The target is a DUF3850 domain-containing protein.

Target sequence: METHELKTWPEYFEPLLRGEKTVELRKDDRGYAVGDTLILREYDPETGQYTGRSCTRLVTHILRGEPWLQPGYAALSVVDTEKEGALERVAQAAKSGAIA

Starting nanobody, numbered sequentially along the chain: QVQLQESGGGLVQAGGSLRLSCAASGTTFSIFFMGWYRQAPGKEREFVAAINFLGGTRYADSVKGRFTISRDNAKNTVYLQMNSLKPEDTAVYYCAVGLDDGSSNSGFDYWGQGTQVTVSS

Folding the sequences together gives this model.
């Protein structure tokens, strides 16, 4: 289980915070795995600074590369770790080998 | 570490066009976004445009409709097409990159050396 700190522009951070955006598209450059934690830090490119807001998300599913994405990219399904049962569901799926 | 190589600046008459380029090298981490900033003599640096790795863009109000930012992810290169240039666009233009590498101090890890754009009336 790894933790990844990632930048997020304000316009993508807001829907993520509201629970509307439940997927992160990222270059697959660090071996993302189910059960990893994302710390998504709001970053405003106009000021060149982090705003001070962040949120934490748990990776629950990964769709990688071809045929659905360009090679080297991943779609990371995420859940809010503050929601009841999310960590337990990921741990159960990892133990059972149901994650493909 | 990351090296930024800018090109394309110069002298142009008002109403003219220039295309700036900035190539980033020396990293295996994702370049989350690339951006252009400018500084005129006696003024603070100001934001011009930025593009993230998915193609989302943002522009300063002063350049909307005249400047277009684009990037080539395979080459880690960002471009700024500047059309309908005005004397007030005269500045040193800097490119900057933000990595998704866990570095967190300022959000910008790397800056170019700057390229002069001069728009004569």
């Amino acid at each position: 289980m790894e933790t990844h700190e990632l930048k997020t522009w304000p316009e993508y951070f807001e829907p993520l915070l509201r629970g509307e955006k439940t997927v992160e598209l990222r270059k697959d450059d660090r071996g993302y795995a189910v059960g990893d934690t994302l710390i998504l830090r709001e970053y405003d490119p106009e000021t060149g600074q982090y705003t001070g807001r962040s949120c934490t998300r748990l990776v629950t599913h990964i769709l990688r590369g071809e045929p659905w994405l360009q090679p080297g990219y991943a779609a990371l399904s995420v859940v809010d770790t503050e929601k009841e049962g999310a960590l337990e569901r990921v741990a159960q799926a990892a133990k059972s080998g149901a994650i493909a | 570490q990351v090296q930024l190589q800018e090109s394309g600046g110069g002298l142009v008459q008002a109403g003219g066009s220039l295309r700036l380029s900035c190539a980033a090298s020396g990293t295996t981490f994702s370049i989350f976004f690339m951006g252009w900033y400018r500084q005129a003599p006696g003024k603070e640096r100001e934001f011009v445009a930025a593009i993230n790795f998915l193609g989302g863009t943002r522009y300063a109000d002063s350049v909307k409709g005249r400047f277009t930012i684009s990037r080539d992810n395979a080459k880690n290169t960002v471009y700024l097409q500047m059309n309908s240039l005005k004397p007030e666009d005269t500045a040193v233009y800097y490119c900057a990159v933000g990595l998704d590498d866990g570095s967190s101090n300022s959000g910008f890890d790397y800056w170019g050396q700057g390229t002069q754009v001069t728009v004569s009336s």

All structures and outcomes here are computed predictions, and none has been measured.

Round 1 tries S30K/F33W, and the variant is expected to be a weaker binder than the start. In the starting design, S30 in CDR1 hydrogen-bonds to target D29, and F33 lies against target K7, W9 and Y43. Both replacements are bulkier, but the variant cannot be placed reliably, so its contacts offer no explanation.

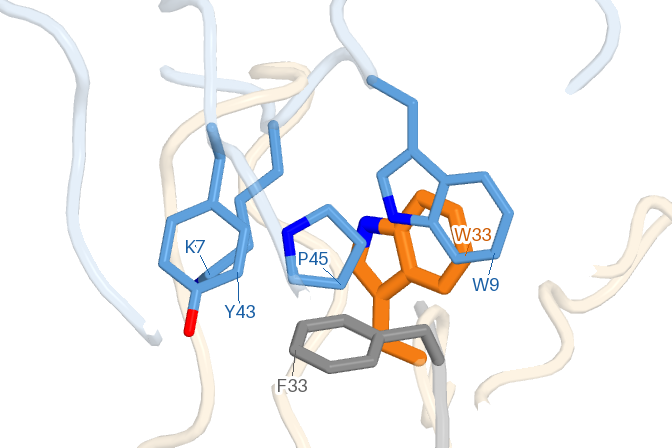
F33W, with the variant overlaid on the earlier pose, near target K7, W9, Y43 and P45 (old side chain gray, new one orange, target residues blue). Each close-up shows one of several predicted models, with close polar atoms joined by dashes; the description keeps to bonds found in a majority of the models.

Round 2 makes F32Y/G56L, giving what is expected to be a stronger binder. Y32 keeps the contacts with target K7, W9 and R26, reaches T8, and adds a hydrogen bond to the W9 backbone. In CDR2, G56 only grazed target W9 and Y12, whereas leucine rests against both and against E11. The added hydroxyl and the added nonpolar surface may each help. This becomes the running best.

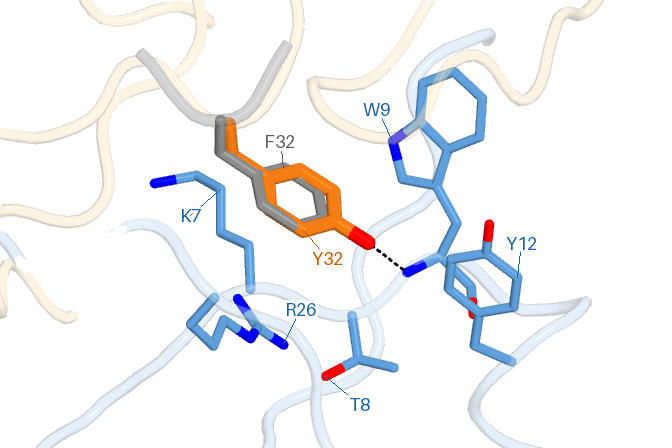
F32Y with target K7, T8, W9, Y12 and R26.

With Y32W/I51V in round 3, we expect a much weaker binder. Tryptophan replaces the tyrosine bonded to the target's W9 backbone, while binder I51 only brushed W9. No reliable pose emerges, though a poor fit of the larger ring at 32 is plausible.

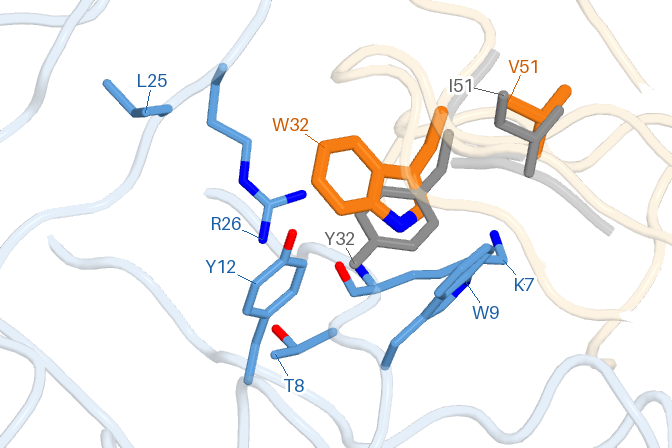
Y32W/I51V with target K7, T8, W9, Y12, L25 and R26.

Round 4, F33W/G98N, is also expected to give a much weaker binder. F33 sits against target W9, Y43 and P45, and G98 in CDR3 skims target K7. Both mutations add volume near the target and could crowd it, but the pose is too uncertain to tell.

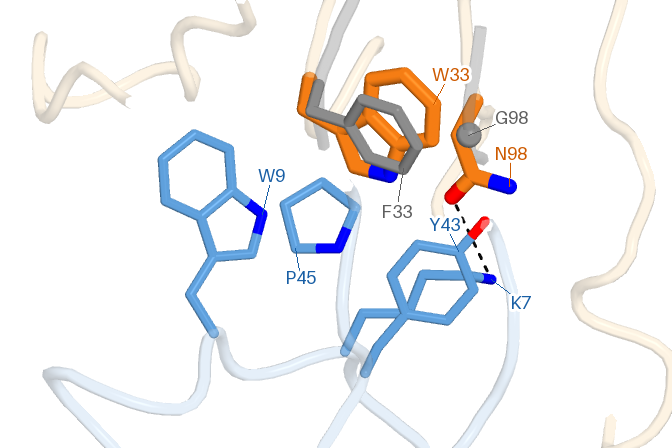
F33W/G98N with target K7, W9, Y43 and P45.

Round 5 introduces F29N/N52D, and the result is expected to be a stronger binder. In CDR2, D52 keeps the contact with target W9 and now meets and hydrogen-bonds to target Y12. A carboxylate is a good acceptor for a tyrosine hydroxyl, which may explain the gain. Binder position 29 touches the target only lightly before and after. Both mutations join the running best.

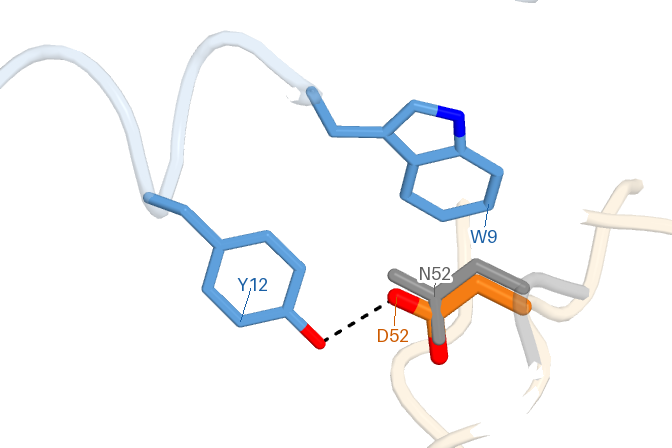
N52D with target W9 and Y12.

In round 6, T28I/D52W/S103K is expected to be a far weaker binder. W52 lies against target T8, W9 and Y12, but the hydrogen bond to Y12 is gone. Binder positions 28 and 103 make little or no contact in either form, so the likeliest lesson is that bulk does not replace that bond.

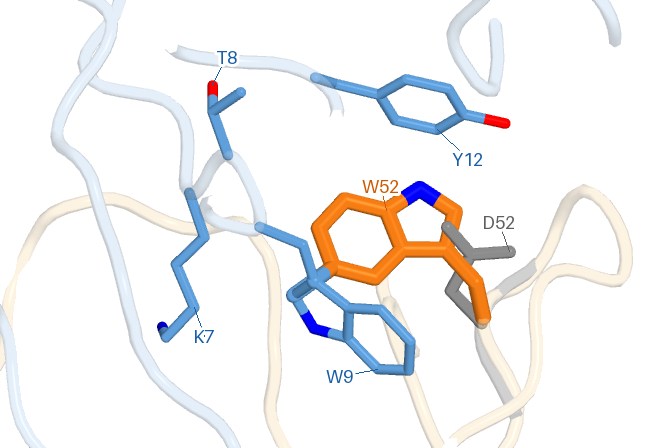
D52W with target K7, T8, W9 and Y12.

Round 7 tests Y32T/S104D, and a weaker binder is expected. Threonine has no lasting contact where tyrosine met target K7 and W9, and D104 in CDR3 loses serine's slight contact with target R41 and Y50. Threonine has a hydroxyl too, but is probably too short to reach the W9 backbone.

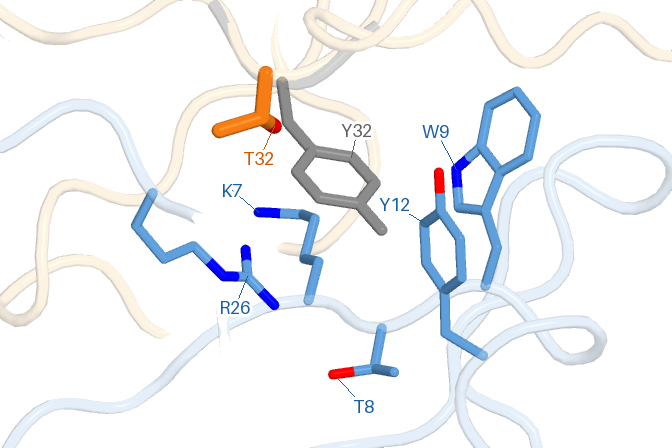
Y32T with target K7, T8, W9, Y12 and R26.

Y32D/S106T, in round 8, is expected to be a much weaker binder. D32 only skims target K7 and R26, without the ring's contact or its hydrogen bond to W9. Binder position 106 stays marginal, and binder F108 loses target G48. The missing tyrosine probably contributes, though it is not tested alone.

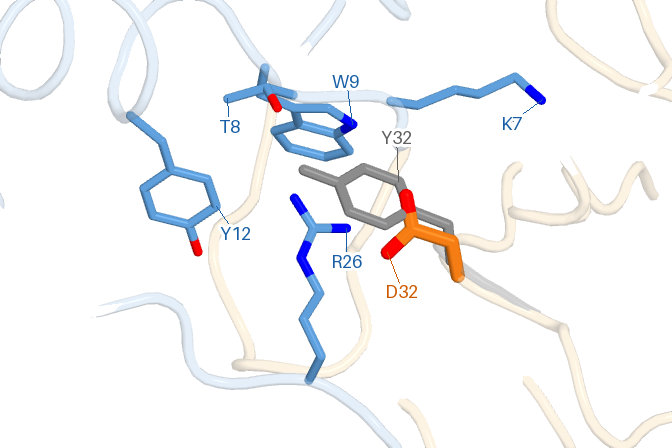
Y32D with target K7, T8, W9, Y12 and R26.

For round 9 the mutations are A50D/R58N, and we expect a far weaker binder. In CDR2, A50 rests against target W9, and R58 forms salt bridges with target E11, D44 and E46. The variant has no trustworthy pose. Removing a positive charge from an acidic patch and putting a negative one beside a tryptophan could both be costly.

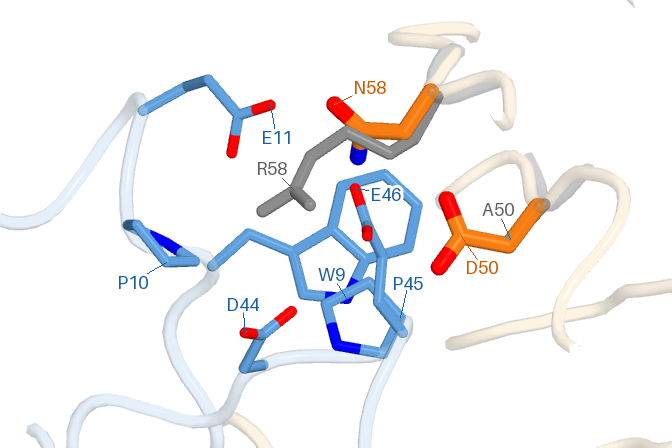
A50D/R58N, overlaid on the earlier pose, with target W9, P10, E11, D44, P45 and E46.

Round 10 brings I51Y/L56V, expected to be a weaker binder. Position 51 still only brushes target W9. Valine at 56 grazes target W9 and Y12, where leucine sat firmly against them and E11, and binder D52 loses some contact with Y12. The shorter side chain seems to leave this spot underfilled.

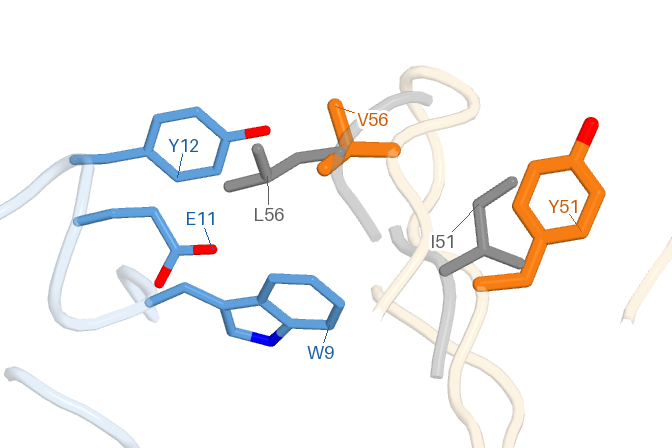
I51Y/L56V with target W9, E11 and Y12.

Round 11 pairs S30N/Y32F, and this too is expected to be a weaker binder. N30 meets target K27 and bonds to target D29 through its backbone, where serine used its side chain. F32 still lies against target K7 and W9 but lacks the hydrogen bond to W9. That suggests the tyrosine hydroxyl matters, although S30N may share the cost.

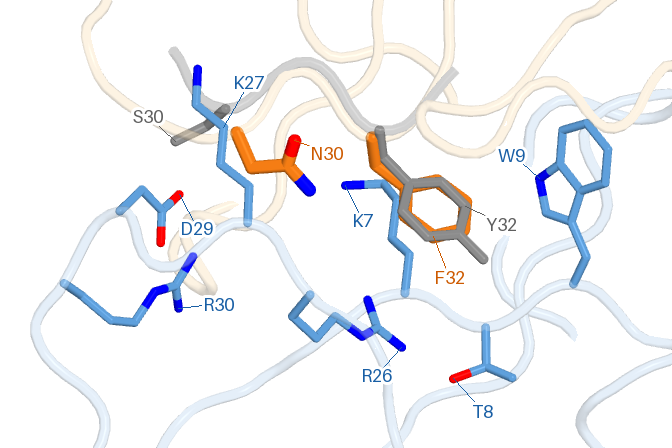
S30N/Y32F with target K7, T8, W9, R26, K27, D29 and R30.

A much weaker binder is expected from F33L/D100W/S104G in round 12. D100 in CDR3 forms a salt bridge with target R26 and hydrogen bonds with target K7 and R30. Tryptophan removes its charge, leucine removes the ring at 33, and S104 had little contact to lose. Without a dependable pose, we cannot separate these effects.

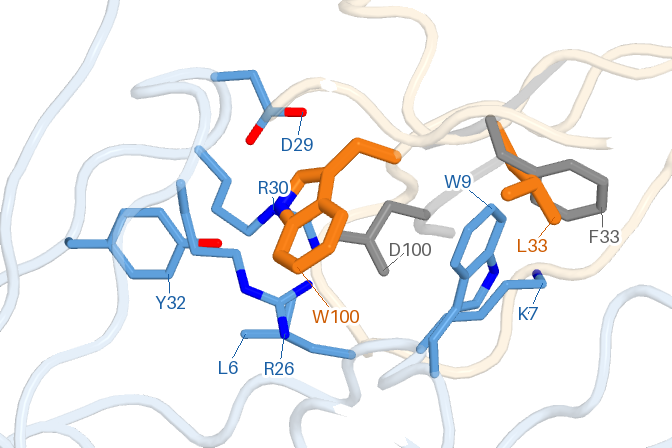
F33L/D100W, overlaid on the earlier pose, with target L6, K7, W9, R26, D29, R30 and Y32.

Round 13 combines F33L/L56F, and again the variant is expected to be a far weaker binder. The two original side chains both touch target W9, and exchanging them leaves no reliable pose. Shape may matter here as much as hydrophobicity, since all of these side chains are nonpolar.

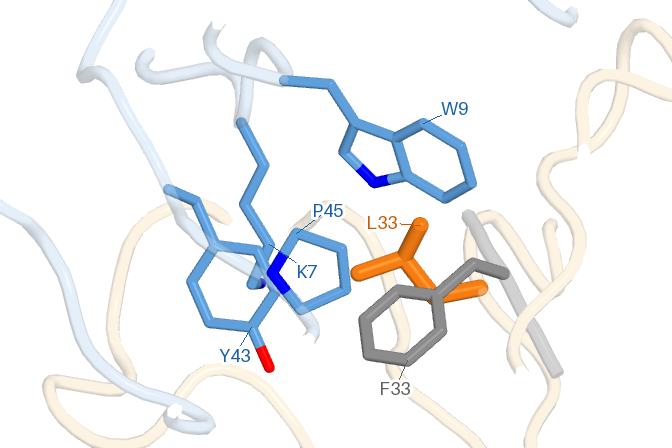
F33L with target K7, W9, Y43 and P45.

In round 14, F33W/D52F/G107H yields what we expect to be a much weaker binder. W33 keeps target W9 and Y43 but loses P45, as does binder R58. F52 touches target W9 and Y12 without the hydrogen bond, and H107 in CDR3 makes no lasting contact. As in round 6, a ring at 52 appears to be a poor substitute for aspartate.

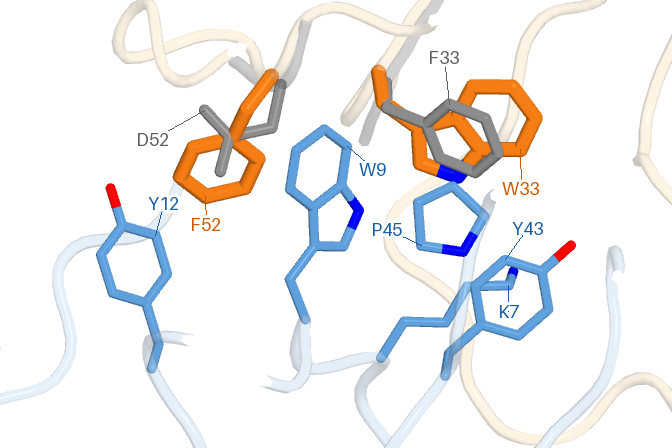
F33W/D52F with target K7, W9, Y12, Y43 and P45.

Round 15 tries Y32D/L99D/G107P, which is expected to bind about as well as the running best. D32 has no lasting contact with the target. In CDR3, however, D99 adds a salt bridge to target K7 while keeping its backbone bond, and P107 settles against target G48 with a backbone hydrogen bond to Y43. These gains may offset the lost tyrosine. The round 5 design remains the running best.

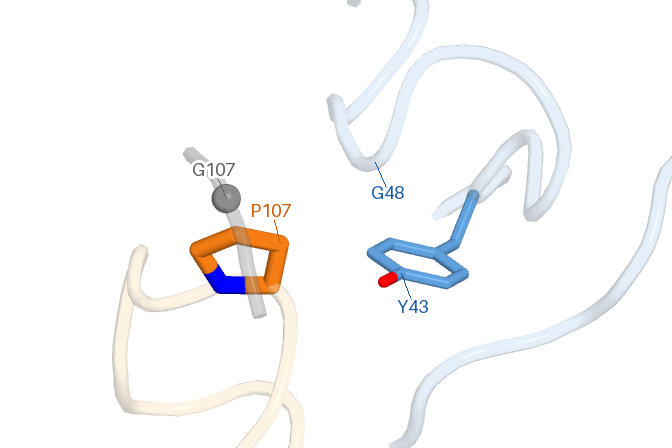
G107P with target Y43 and G48.

Round 16 makes F53E/R58K/F108N, and the variant is expected to be a much stronger binder. In CDR2, E53 keeps only target Y73 from phenylalanine's contacts with L25, R26, K27 and Y73. K58 retains the salt bridges to target E11 and E46 but not D44, and N108 in CDR3 lets go of target G48. Binder N29 gains a hydrogen bond to target D29, while binder D100 loses its salt bridge to R26. These contacts, mostly losses, do not explain the gain, though glutamate may suit the positive charge around target R26 and K27. All three mutations enter the running best.

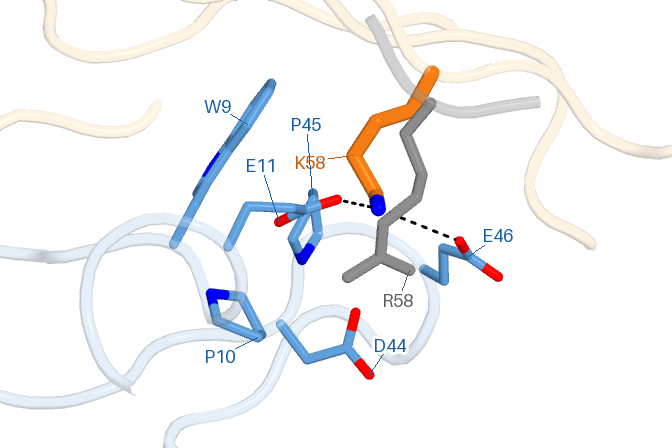
R58K with target W9, P10, E11, D44, P45 and E46.

With S30R/L56F in round 17, a far weaker binder is expected. The binder's new arginine forms a salt bridge with target D29 but also lies close to the target's own R30, a like charge. F56 keeps only target Y12, losing W9 and E11, and the hydrogen bonds from binder N29 and D52 disappear. Repulsion and a poorly fitting ring may both contribute.

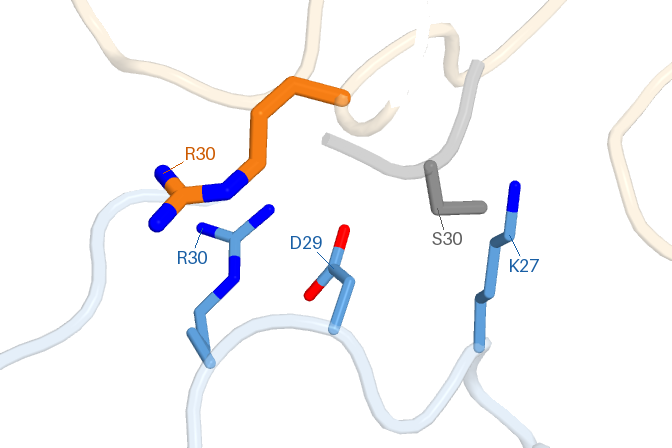
S30R with target K27, D29 and R30.

Round 18, S30N/K58R, is expected to produce a weaker binder. N30 makes the same contacts as serine, but binder N29 loses its bond to target D29. R58 regains the salt bridge to target D44, yet lies less closely against E11, P45 and E46. Lysine may fit better, though S30N was also part of the setback in round 11.

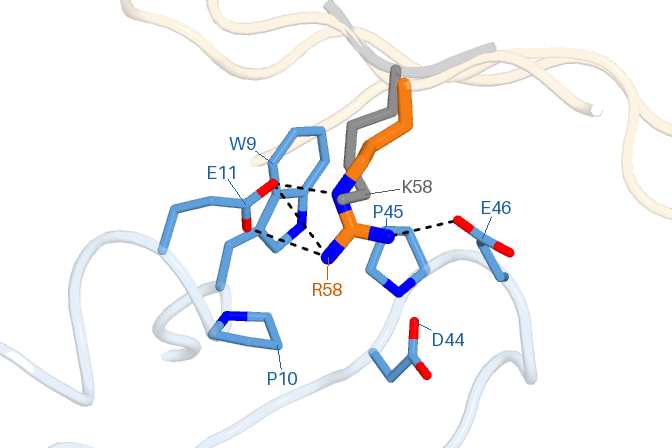
K58R with target W9, P10, E11, D44, P45 and E46.

Round 19 tests N29G/L54W/G107R, and we expect a weaker binder. Glycine gives up the hydrogen bond to target D29. In CDR2, W54 keeps target L25 and reaches Y12 and R26, but both it and binder E53 lose target Y73. R107 finds target Y50. The new contacts apparently do not make up for those lost.

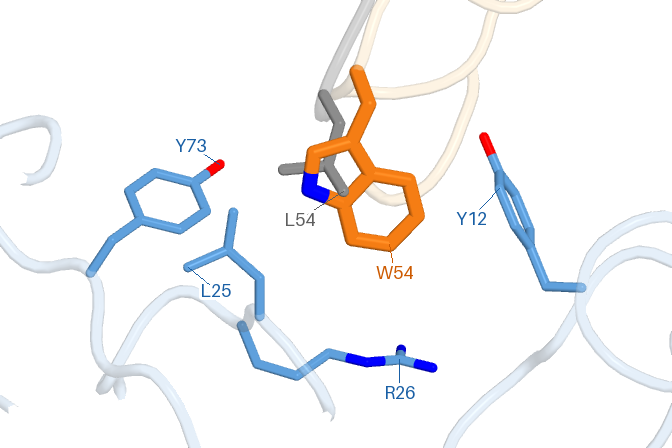
L54W with target Y12, L25, R26 and Y73.

The overall best is the round 16 design, which carries F29N/F32Y/N52D/F53E/G56L/R58K/F108N and is expected to be a much stronger binder than the start.

Its sequence: QVQLQESGGGLVQAGGSLRLSCAASGTTNSIYFMGWYRQAPGKEREFVAAIDELGLTKYADSVKGRFTISRDNAKNTVYLQMNSLKPEDTAVYYCAVGLDDGSSNSGNDYWGQGTQVTVSS

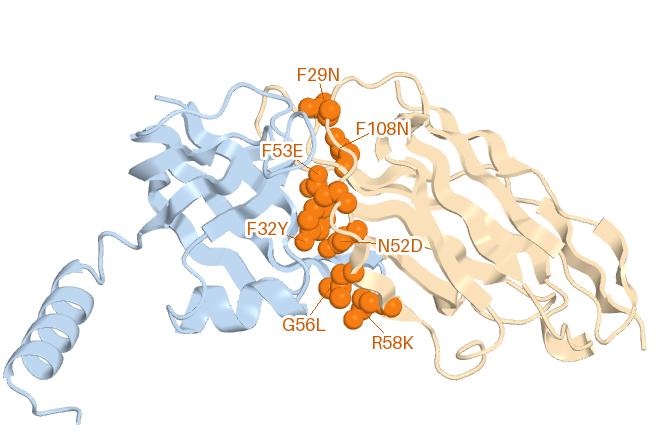
The whole final complex, with the target pale blue, the binder pale orange and the side chains that differ from the start as orange spheres.

The predictions favor a binder that closely surrounds target W9: tyrosine at 32 to hydrogen-bond to its backbone, phenylalanine at 33, alanine at 50 and leucine at 56. Aspartate at 52 supplies a partner for target Y12. Position 58 calls for a positive charge facing target E11 and E46, with lysine in the best design, while framework residues Y37 and F47, never varied, hold the stretch at target P45 and E46.

Elsewhere, the favored design offers target D29 small polar partners in N29 and S30, and meets target Y73 with E53 and L54. It is acidic toward target K7, with salt bridges from binder D100 and D109, and round 15 hints that aspartate at 99 could serve too.

Because mutations always came in groups, each preference is an inference. The predictions argue against replacing F33, putting rings at 52 or 56, shortening L56, enlarging S30 and removing the charge at 58 or 100. Losing Y32 is tolerated only where new CDR3 contacts appear to compensate.